# A nanobody against a Parvimonas PqqD family protein

How does a binder cover nonpolar side chains when charged groups lie right beside them? This site on a PqqD family protein from Parvimonas mixes both along its helices and an adjoining loop. Burying hydrocarbon is generally favorable, but taking water away from a carboxylate is costly unless another partner replaces it.

Target sequence: MNDIAFIKPQSFLSWQILEDRVIIKNEKDQSYFEFKDTGFEIIRMILCEEVNIRLIVDRISKIYNVDFNVLLSDVEEFLSNLIKDKLVYI

Starting nanobody (VHH, 125 residues): DVQLVESGGGLVQPGGSLRLSCAASGRTFSTNSMGWFRQAPGKAREFVVAIYPSGSTLDAVSLEGRFTISRDNAKNTVYLQINSLRPEDTAVYYCASSRGGNLFLHISESGYDYWGQGTLVTVSS

This is the structural model for those sequences.
């Protein structure tokens, strides 16, 4: 996955950012998604900022100690699922 | 199915060390991620450390490296080494097992399929 490309939310989404989570609605098919904890932080970054994988990995590495290659793989898997669910694109 | 039994809890003095054990029984242990959580009196259960099947570990920066997880696949056992114990480490410590997942699941209670009964660690002042 290109680690410097910006990750963008799909244009057909609406969302509500709450104190401890974010709720996303796909306005095309009326499906809902909820993200809490570390997933919430990543989604907030994507919705509110211009971010790439490098910035996401850097943010998580300040909260958790984990091998860089393991963290990168886990972040890529998370983003791949967001792409598969039609929430973001790169 | 996996059954998990924690042991090694007890009363310790501040600054001391303690090693907890979690014996797994049942099916394949070596392909699971294992984690330790703790629940202090009146608080929610919180993530402490986890270990991937590969042996890679995951801990919270806020715990200052005082908690080290390791595993012995031959004995189907996972360990938690706790160093520089403080009164705020007083809690029931739980071992948990997950067949798979990633960091986002391993830091969450919902990411684990099997749980032990817990072992109490008390750090006296």
């Amino acid at each position: 996955m290109n680690d410097i490309a910006f990750i963008k939310p799909q244009s057909f989404l609406s969302w509500q950012i709450l104190e401890d989570r974010v709720i996303i609605k796909n306005e095309k098919d009326q499906s809902y998604f909820e993200f809490k904890d570390t997933g919430f932080e990543i989604i907030r970054m994507i919705l509110c900022e211009e971010v790439n994988i490098r910035l996401i990995v850097d943010r998580i590495s300040k909260i958790y100690n984990v091998d860089f290659n393991v963290l990168l793989s886990d972040v890529e898997e998370f983003l791949s699922n967001l792409i598969k669910d039609k929430l973001v694109y790169i | 199915d996996v059954q998990l039994v924690e042991s090694g809890g007890g009363l310790v003095q501040p600054g001391g060390s303690l090693r907890l054990s979690c014996a797994a029984s049942g099916r394949t242990f070596s392909t699971n991620s294992m984690g330790w959580f703790r629940q202090a009196p009146g608080k929610a259960r919180e993530f402490v450390v986890a270990i991937y099947p590969s042996g890679s570990t995951l801990d919270a920066v806020s715990l200052e490296g005082r908690f080290t997880i390791s595993r012995d696949n031959a004995k189907n056992t996972v360990y938690l080494q706790i160093n520089s114990l403080r009164p705020e480490d007083t809690a029931v410590y739980y071992c948990a097992s997950s067949r798979g997942g990633n960091l986002f699941l391993h830091i969450s209670e919902s990411g684990y399929d099997y749980w032990g009964q817990g072992t109490l660690v008390t750090v006296s002042s």

All structures and binding effects here are computed, inferred from modelled complexes rather than measured. Numbering runs sequentially along each chain and follows no antibody scheme.

At the start, the binder's CDR3 meets the target helices through N102, L103 and F104, helped by Y52 of CDR2. Binder F47, L58, A60, V61 and I107 surround target Y64, while binder D59 and V61 form backbone hydrogen bonds with target N65 and I63. Each variant puts one mutation into the incumbent, the best design so far, and is compared with it.

## Along the helix bearing target D74

What does N102Y do in CDR3? Predicted affinity decreases sharply. The asparagine lies against target D74 and hydrogen-bonds to E77, whereas tyrosine only grazes target N81. The binder settles differently, and its L103 loses target I60. A large ring seems unable to stand in for a compact amide beside these two acids.

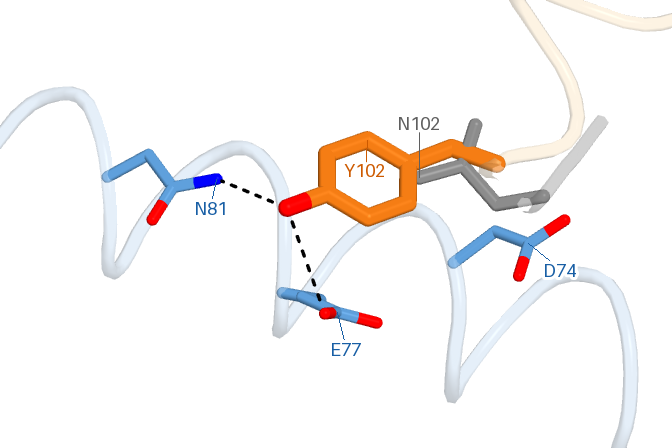
N102Y with target D74, E77 and N81; in the close-ups the old side chain is gray, the new one orange and the target's residues blue. These views use one predicted model apiece and draw its polar contacts as dashes; the text goes by what most predictions agree on, which may be fewer bonds.

How does F104G, further along CDR3, fare? It causes a large decrease in predicted affinity. The phenylalanine reaches target T38, I42, I60, D74, V75 and F78, a mostly nonpolar pocket. With glycine, the complex cannot be modelled reliably. Removing the ring probably empties the pocket, and glycine may also loosen the loop.

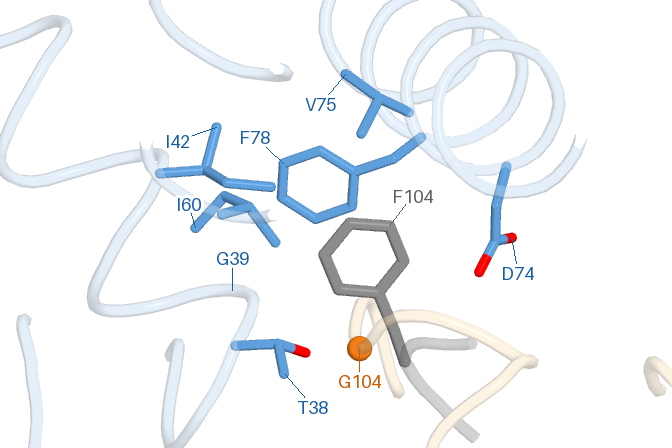
F104G with target T38, G39, I42, I60, D74, V75 and F78.

What follows from Y52H in CDR2? Predicted affinity decreases steeply. Tyrosine rests on target V70 and hydrogen-bonds to D74, but histidine holds no consistent contact. Binder L103 also loses target I60, and a new contact between binder S108 and target D37 does not compensate. The shorter ring probably cannot span both the nonpolar and the acidic partner.

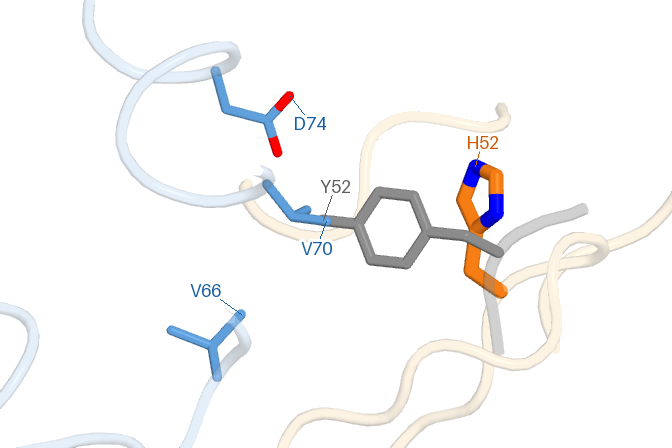
Y52H with target V66, V70 and D74.

And N102H? Predicted affinity decreases, though less than with tyrosine. Histidine stays against target D74 and E77 but lacks the asparagine's hydrogen bond to E77. Both replacements lose that bond, which suggests that a well-placed donor matters more here than added surface.

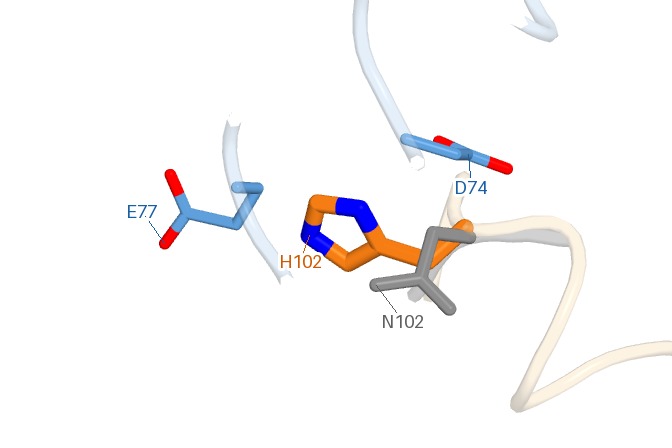
N102H with target D74 and E77.

## CDR2 beside the target's loop

What is the effect of T57Q? Predicted affinity increases, and this variant becomes the incumbent. Threonine and glutamine both merely brush target N65, V66 and D67, so their contacts do not explain the gain. An indirect effect on the shape of CDR2 is possible.

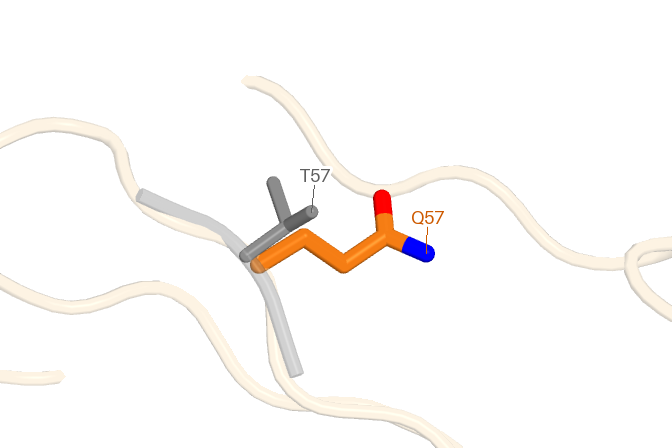
T57Q, with no target residue near enough to be drawn.

With Q57 carried forward, what does L58F do? There is a large decrease in predicted affinity. Leucine touches both Y64 and V66 of the target, while phenylalanine keeps only V66. Next door, binder D59 no longer nestles against target N65. The flat ring apparently fits this loop less well than the branched leucine.

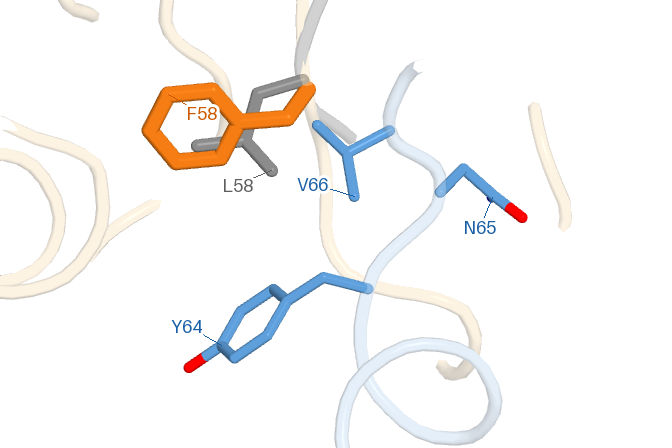
L58F with target Y64, N65 and V66.

## CDR3 and the surface around target T38

How does F104V compare with the incumbent? Predicted affinity decreases greatly. Position 104 now touches target T38 and D74 and makes backbone hydrogen bonds with them, but gives up I42, I60, V75 and F78. Binder N102 loses its bond to target E77, and binder L103 its side-chain contacts with target Y64 and D74. Valine is nonpolar, yet seems too short to fill the pocket.

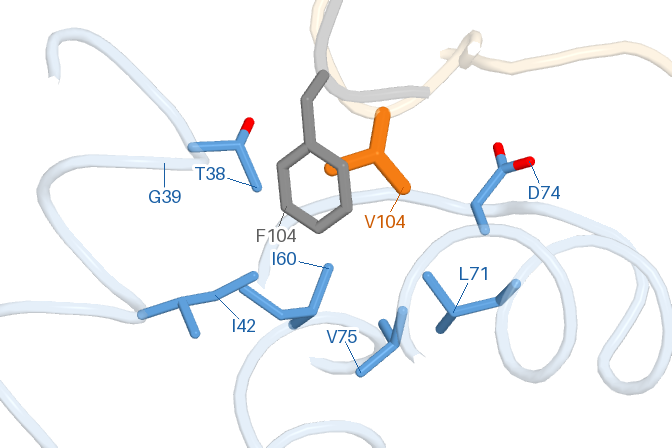
F104V with target T38, G39, I42, I60, L71, D74 and V75.

What happens with L103T? Predicted affinity decreases markedly. In the incumbent, leucine sits among target T38, I60, Y64 and D74, with a backbone hydrogen bond to D74. Threonine only skims D74 and E77, and binder N102 loses its hold on both. Binder Y52 and I107 gain contacts with target D74 and T38 respectively, but these appear a poor exchange for a seated leucine.

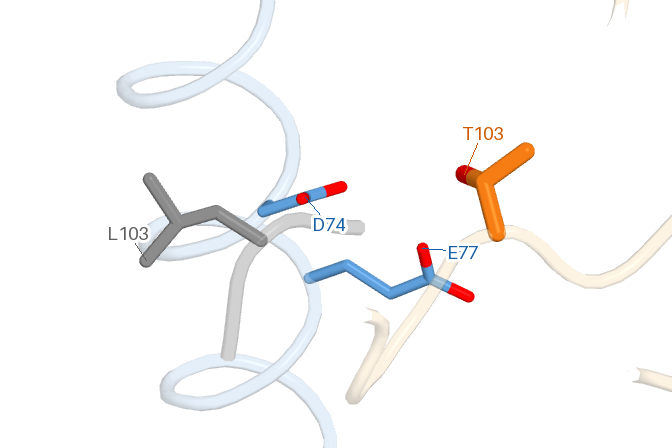
L103T with target D74 and E77, the old binder superimposed on the new pose.

What about L103Q? Again the decrease in predicted affinity is large. Glutamine has more reach than threonine but forms no lasting contact, and binder N102 leaves target D74. The loop finds other partners: binder L105 meets target T38 and L71, and binder S108 bonds to target D37. A polar amide is probably ill suited to the space beside target I60 and Y64.

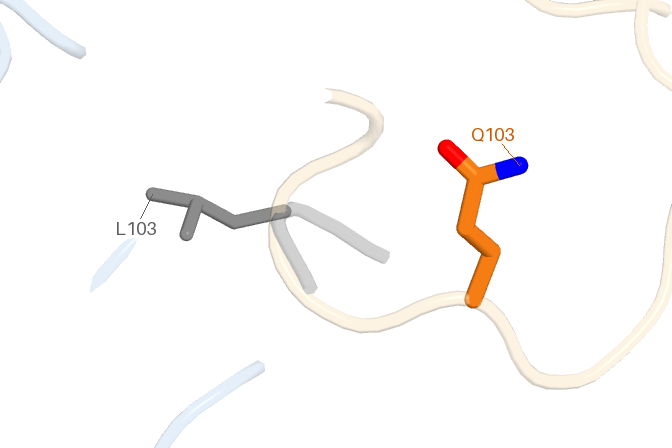
L103Q, with the old binder superimposed on the new pose and no target residue near enough to be drawn.

What comes of S108A? Predicted affinity is essentially unchanged, and the incumbent keeps its serine. Either residue makes only glancing contact with target D37, so the serine hydroxyl seems to contribute little in this design.

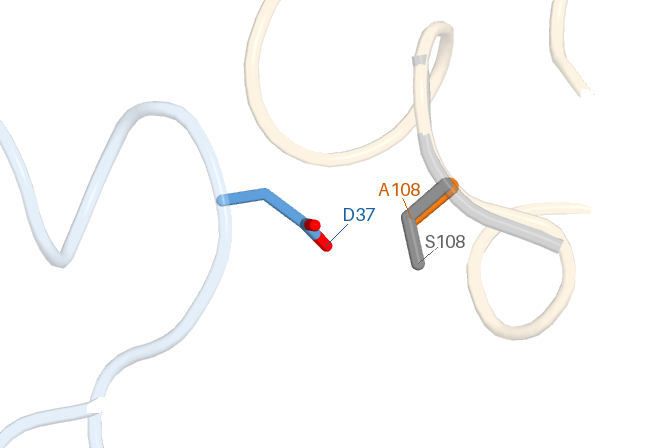
S108A with target D37.

How does I107T fare? Predicted affinity increases, making T57Q+I107T the incumbent. Threonine preserves the isoleucine's contact with target Y64 and adds a hydrogen bond to target T38. Binder S108 now also lies against target D37 and hydrogen-bonds to it. Both isoleucine and threonine branch at the beta carbon, but threonine is smaller and carries a hydroxyl, which plausibly lets this stretch of CDR3 engage the site's polar edge.

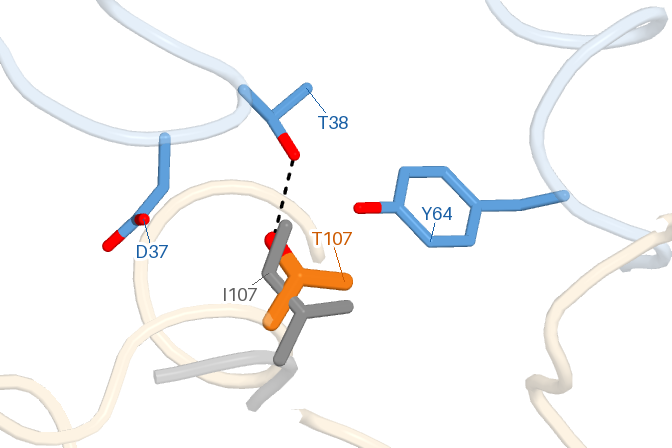
I107T with target D37, T38 and Y64.

In this background, what does L103F do? Predicted affinity decreases sharply. Phenylalanine retains the leucine's contacts with target T38, I60, Y64 and D74, keeps the backbone bond, and adds target L71. The only loss is between binder F104 and target G39, so the contacts do not readily account for so large a drop. The bulkier ring may crowd the pocket it borders.

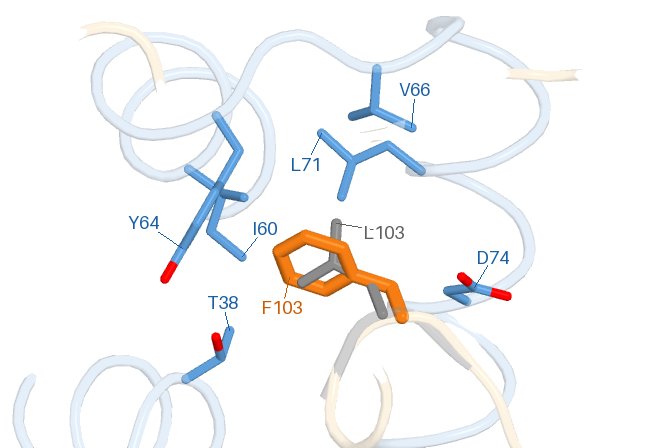
L103F with target T38, I60, Y64, V66, L71 and D74.

And L103N? A large decrease in predicted affinity follows. Asparagine resembles leucine in outline but keeps none of its contacts consistently. Binder N102 loses target D74 and E77, and binder F104 loses target G39, although binder Y52 lies closer against D74. Taken together, the four replacements suggest that position 103 needs both leucine's nonpolar character and its size.

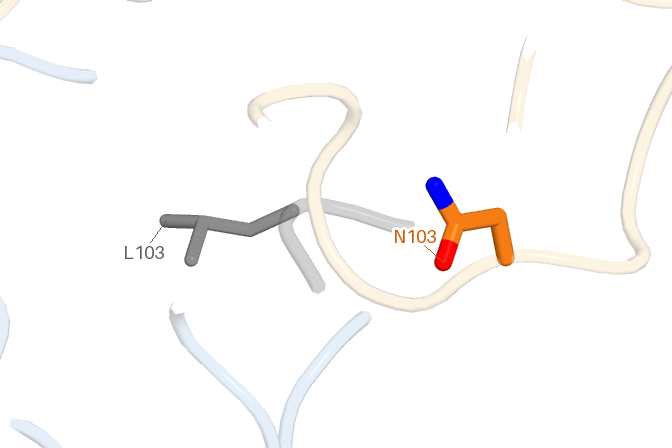
L103N, with the old binder superimposed on the new pose and no target residue near enough to be drawn.

## CDR2 and CDR3 around target Y64 and I60

What is the result of L58Y? Predicted affinity decreases substantially. Tyrosine keeps the leucine's partners, target Y64 and V66, while reaching L71 and hydrogen-bonding to D74. Binder F104 gains target D74 as well. However, binder A60, L103 and F104 lose target Y64, I60 and G39 respectively. The new local contacts seem to come at the expense of the fit across the interface.

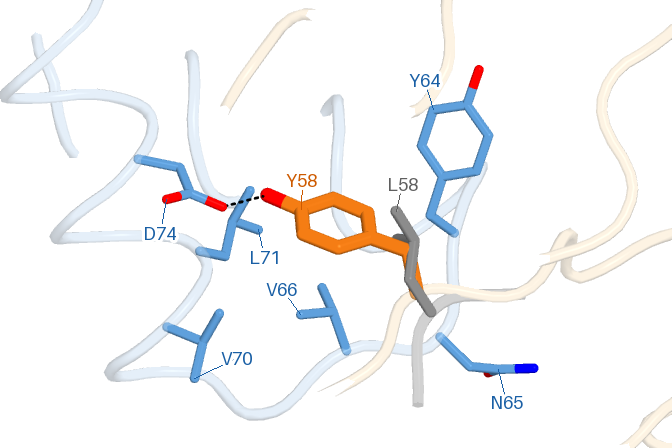
L58Y with target Y64, N65, V66, V70, L71 and D74.

What does L58T bring? Here too, predicted affinity decreases by a wide margin. Threonine still touches target Y64 and V66, and binder F104 picks up target D74. Yet binder A60 loses target Y64, binder L103 loses target T38, and the bond from binder N102 to target E77 disappears. Since both larger and smaller residues disturb other contacts, leucine may set the spacing between the two proteins.

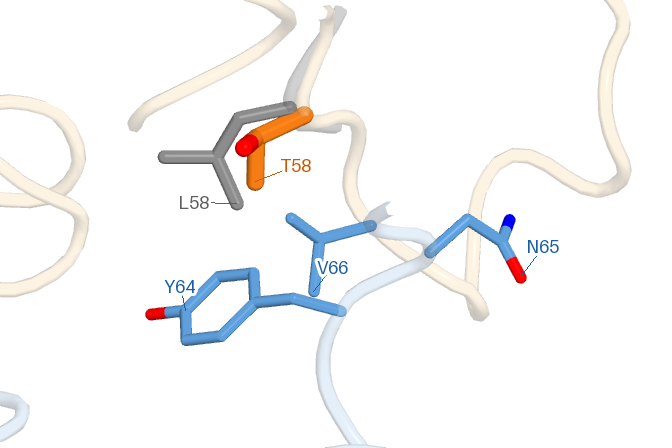
L58T with target Y64, N65 and V66.

How does the design respond to F104L? Its predicted affinity decreases steeply. The incumbent's phenylalanine contacts target T38, G39, I42, I60, V75 and F78, and leucine retains only T38. Even a sizeable aliphatic side chain apparently lacks the reach and breadth of the ring.

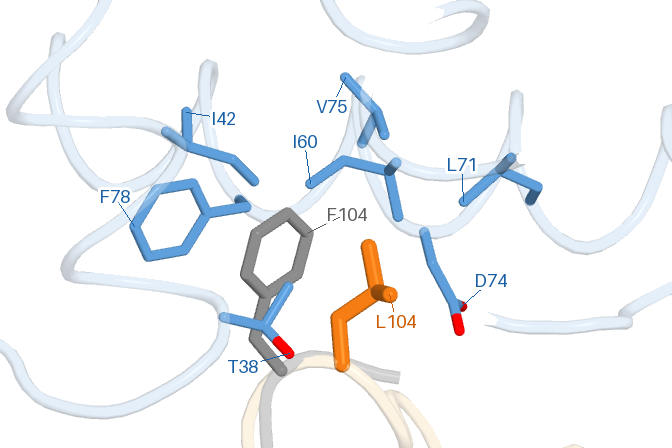
F104L with target T38, I42, I60, L71, D74, V75 and F78.

What does L58F do now that T107 is present? As before, predicted affinity decreases sharply. Phenylalanine again keeps target V66 and loses Y64, this time with no other contact lost. The repeat suggests that the poor fit belongs to position 58 itself, whether isoleucine or threonine occupies position 107.

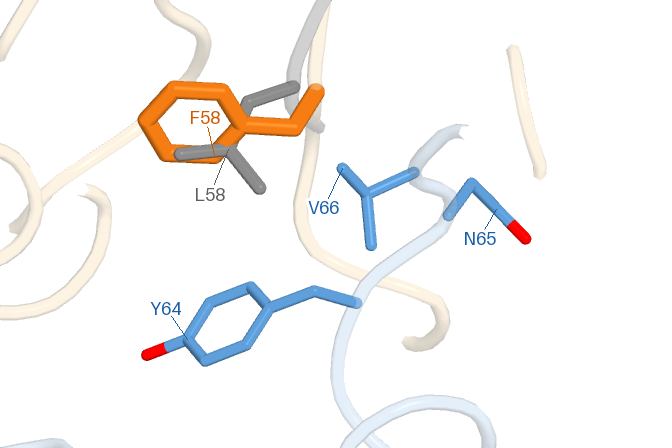
L58F with target Y64, N65 and V66.

What follows from F104A? The decrease in predicted affinity is large. Alanine abandons the phenylalanine's pocket and only brushes target N81. Binder L103 loses target I60 and Y64, and binder V61 loses target K62, against one added contact between binder Y52 and target D74. Such widespread losses suggest that the ring anchors more than its own loop.

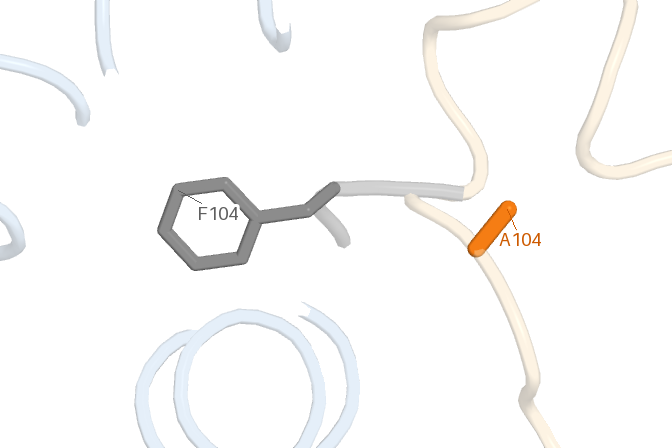
F104A, with the old binder superimposed on the new pose and no target residue near enough to be drawn.

What is the effect of S108Y? Predicted affinity decreases strongly. Tyrosine still lies against target D37 but loses the hydrogen bond that serine makes in this incumbent. Binder L103 and F104 also lose target T38 and G39 respectively. Alanine was tolerated before that bond formed, so the penalty could reflect bulk, the lost bond, or both.

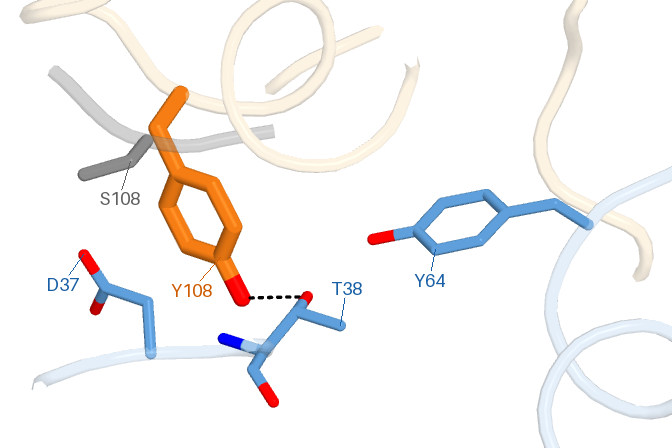
S108Y with target D37, T38 and Y64.

## The whole interface

The best design overall is T57Q+I107T. Its predicted affinity is higher than that of the starting nanobody, and its interface is modelled with confidence.

Final sequence: DVQLVESGGGLVQPGGSLRLSCAASGRTFSTNSMGWFRQAPGKAREFVVAIYPSGSQLDAVSLEGRFTISRDNAKNTVYLQINSLRPEDTAVYYCASSRGGNLFLHTSESGYDYWGQGTLVTVSS

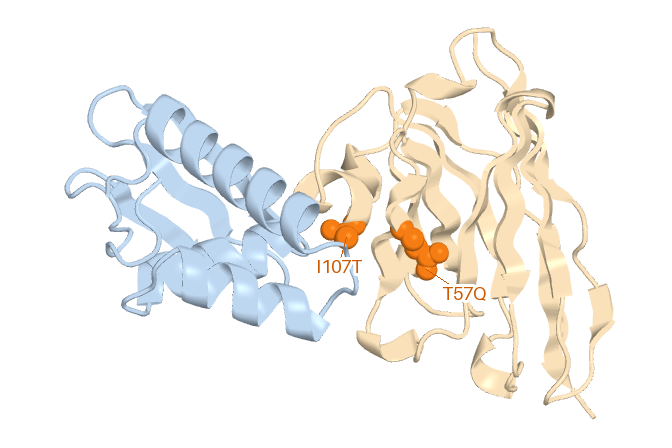
The final complex, with the target pale blue, the binder pale orange and the side chains that differ from the start as orange spheres.

The predictions favor a closely fitted nonpolar core in CDR3. Phenylalanine at binder position 104 fills the pocket lined by target T38, G39, I42, I60, V75 and F78, and every smaller residue tried there fares far worse. Leucine at 103 covers target I60 and Y64 while its backbone bonds to D74; neither polar residues nor phenylalanine replace it. In CDR2, leucine at 58 is the preferred fit against target Y64 and V66. Binder F47, D59, A60 and V61 also hold this part of the target, but their importance is untested.

Around that core, the predictions favor well-placed polar groups: binder Y52 toward target D74, N102 toward E77, T107 toward T38 and, alongside T107, S108 toward D37. Glutamine is preferred to threonine at binder position 57, for reasons the contacts leave open.

The changes to avoid, on these predictions, are shrinking the binder's F104, making L103 polar, shortening Y52 to histidine, swapping L58 for threonine, and placing rings at 58, 102, 103 or 108. Extra contacts at a mutated residue are no assurance of higher predicted affinity, especially when the residues around it lose theirs.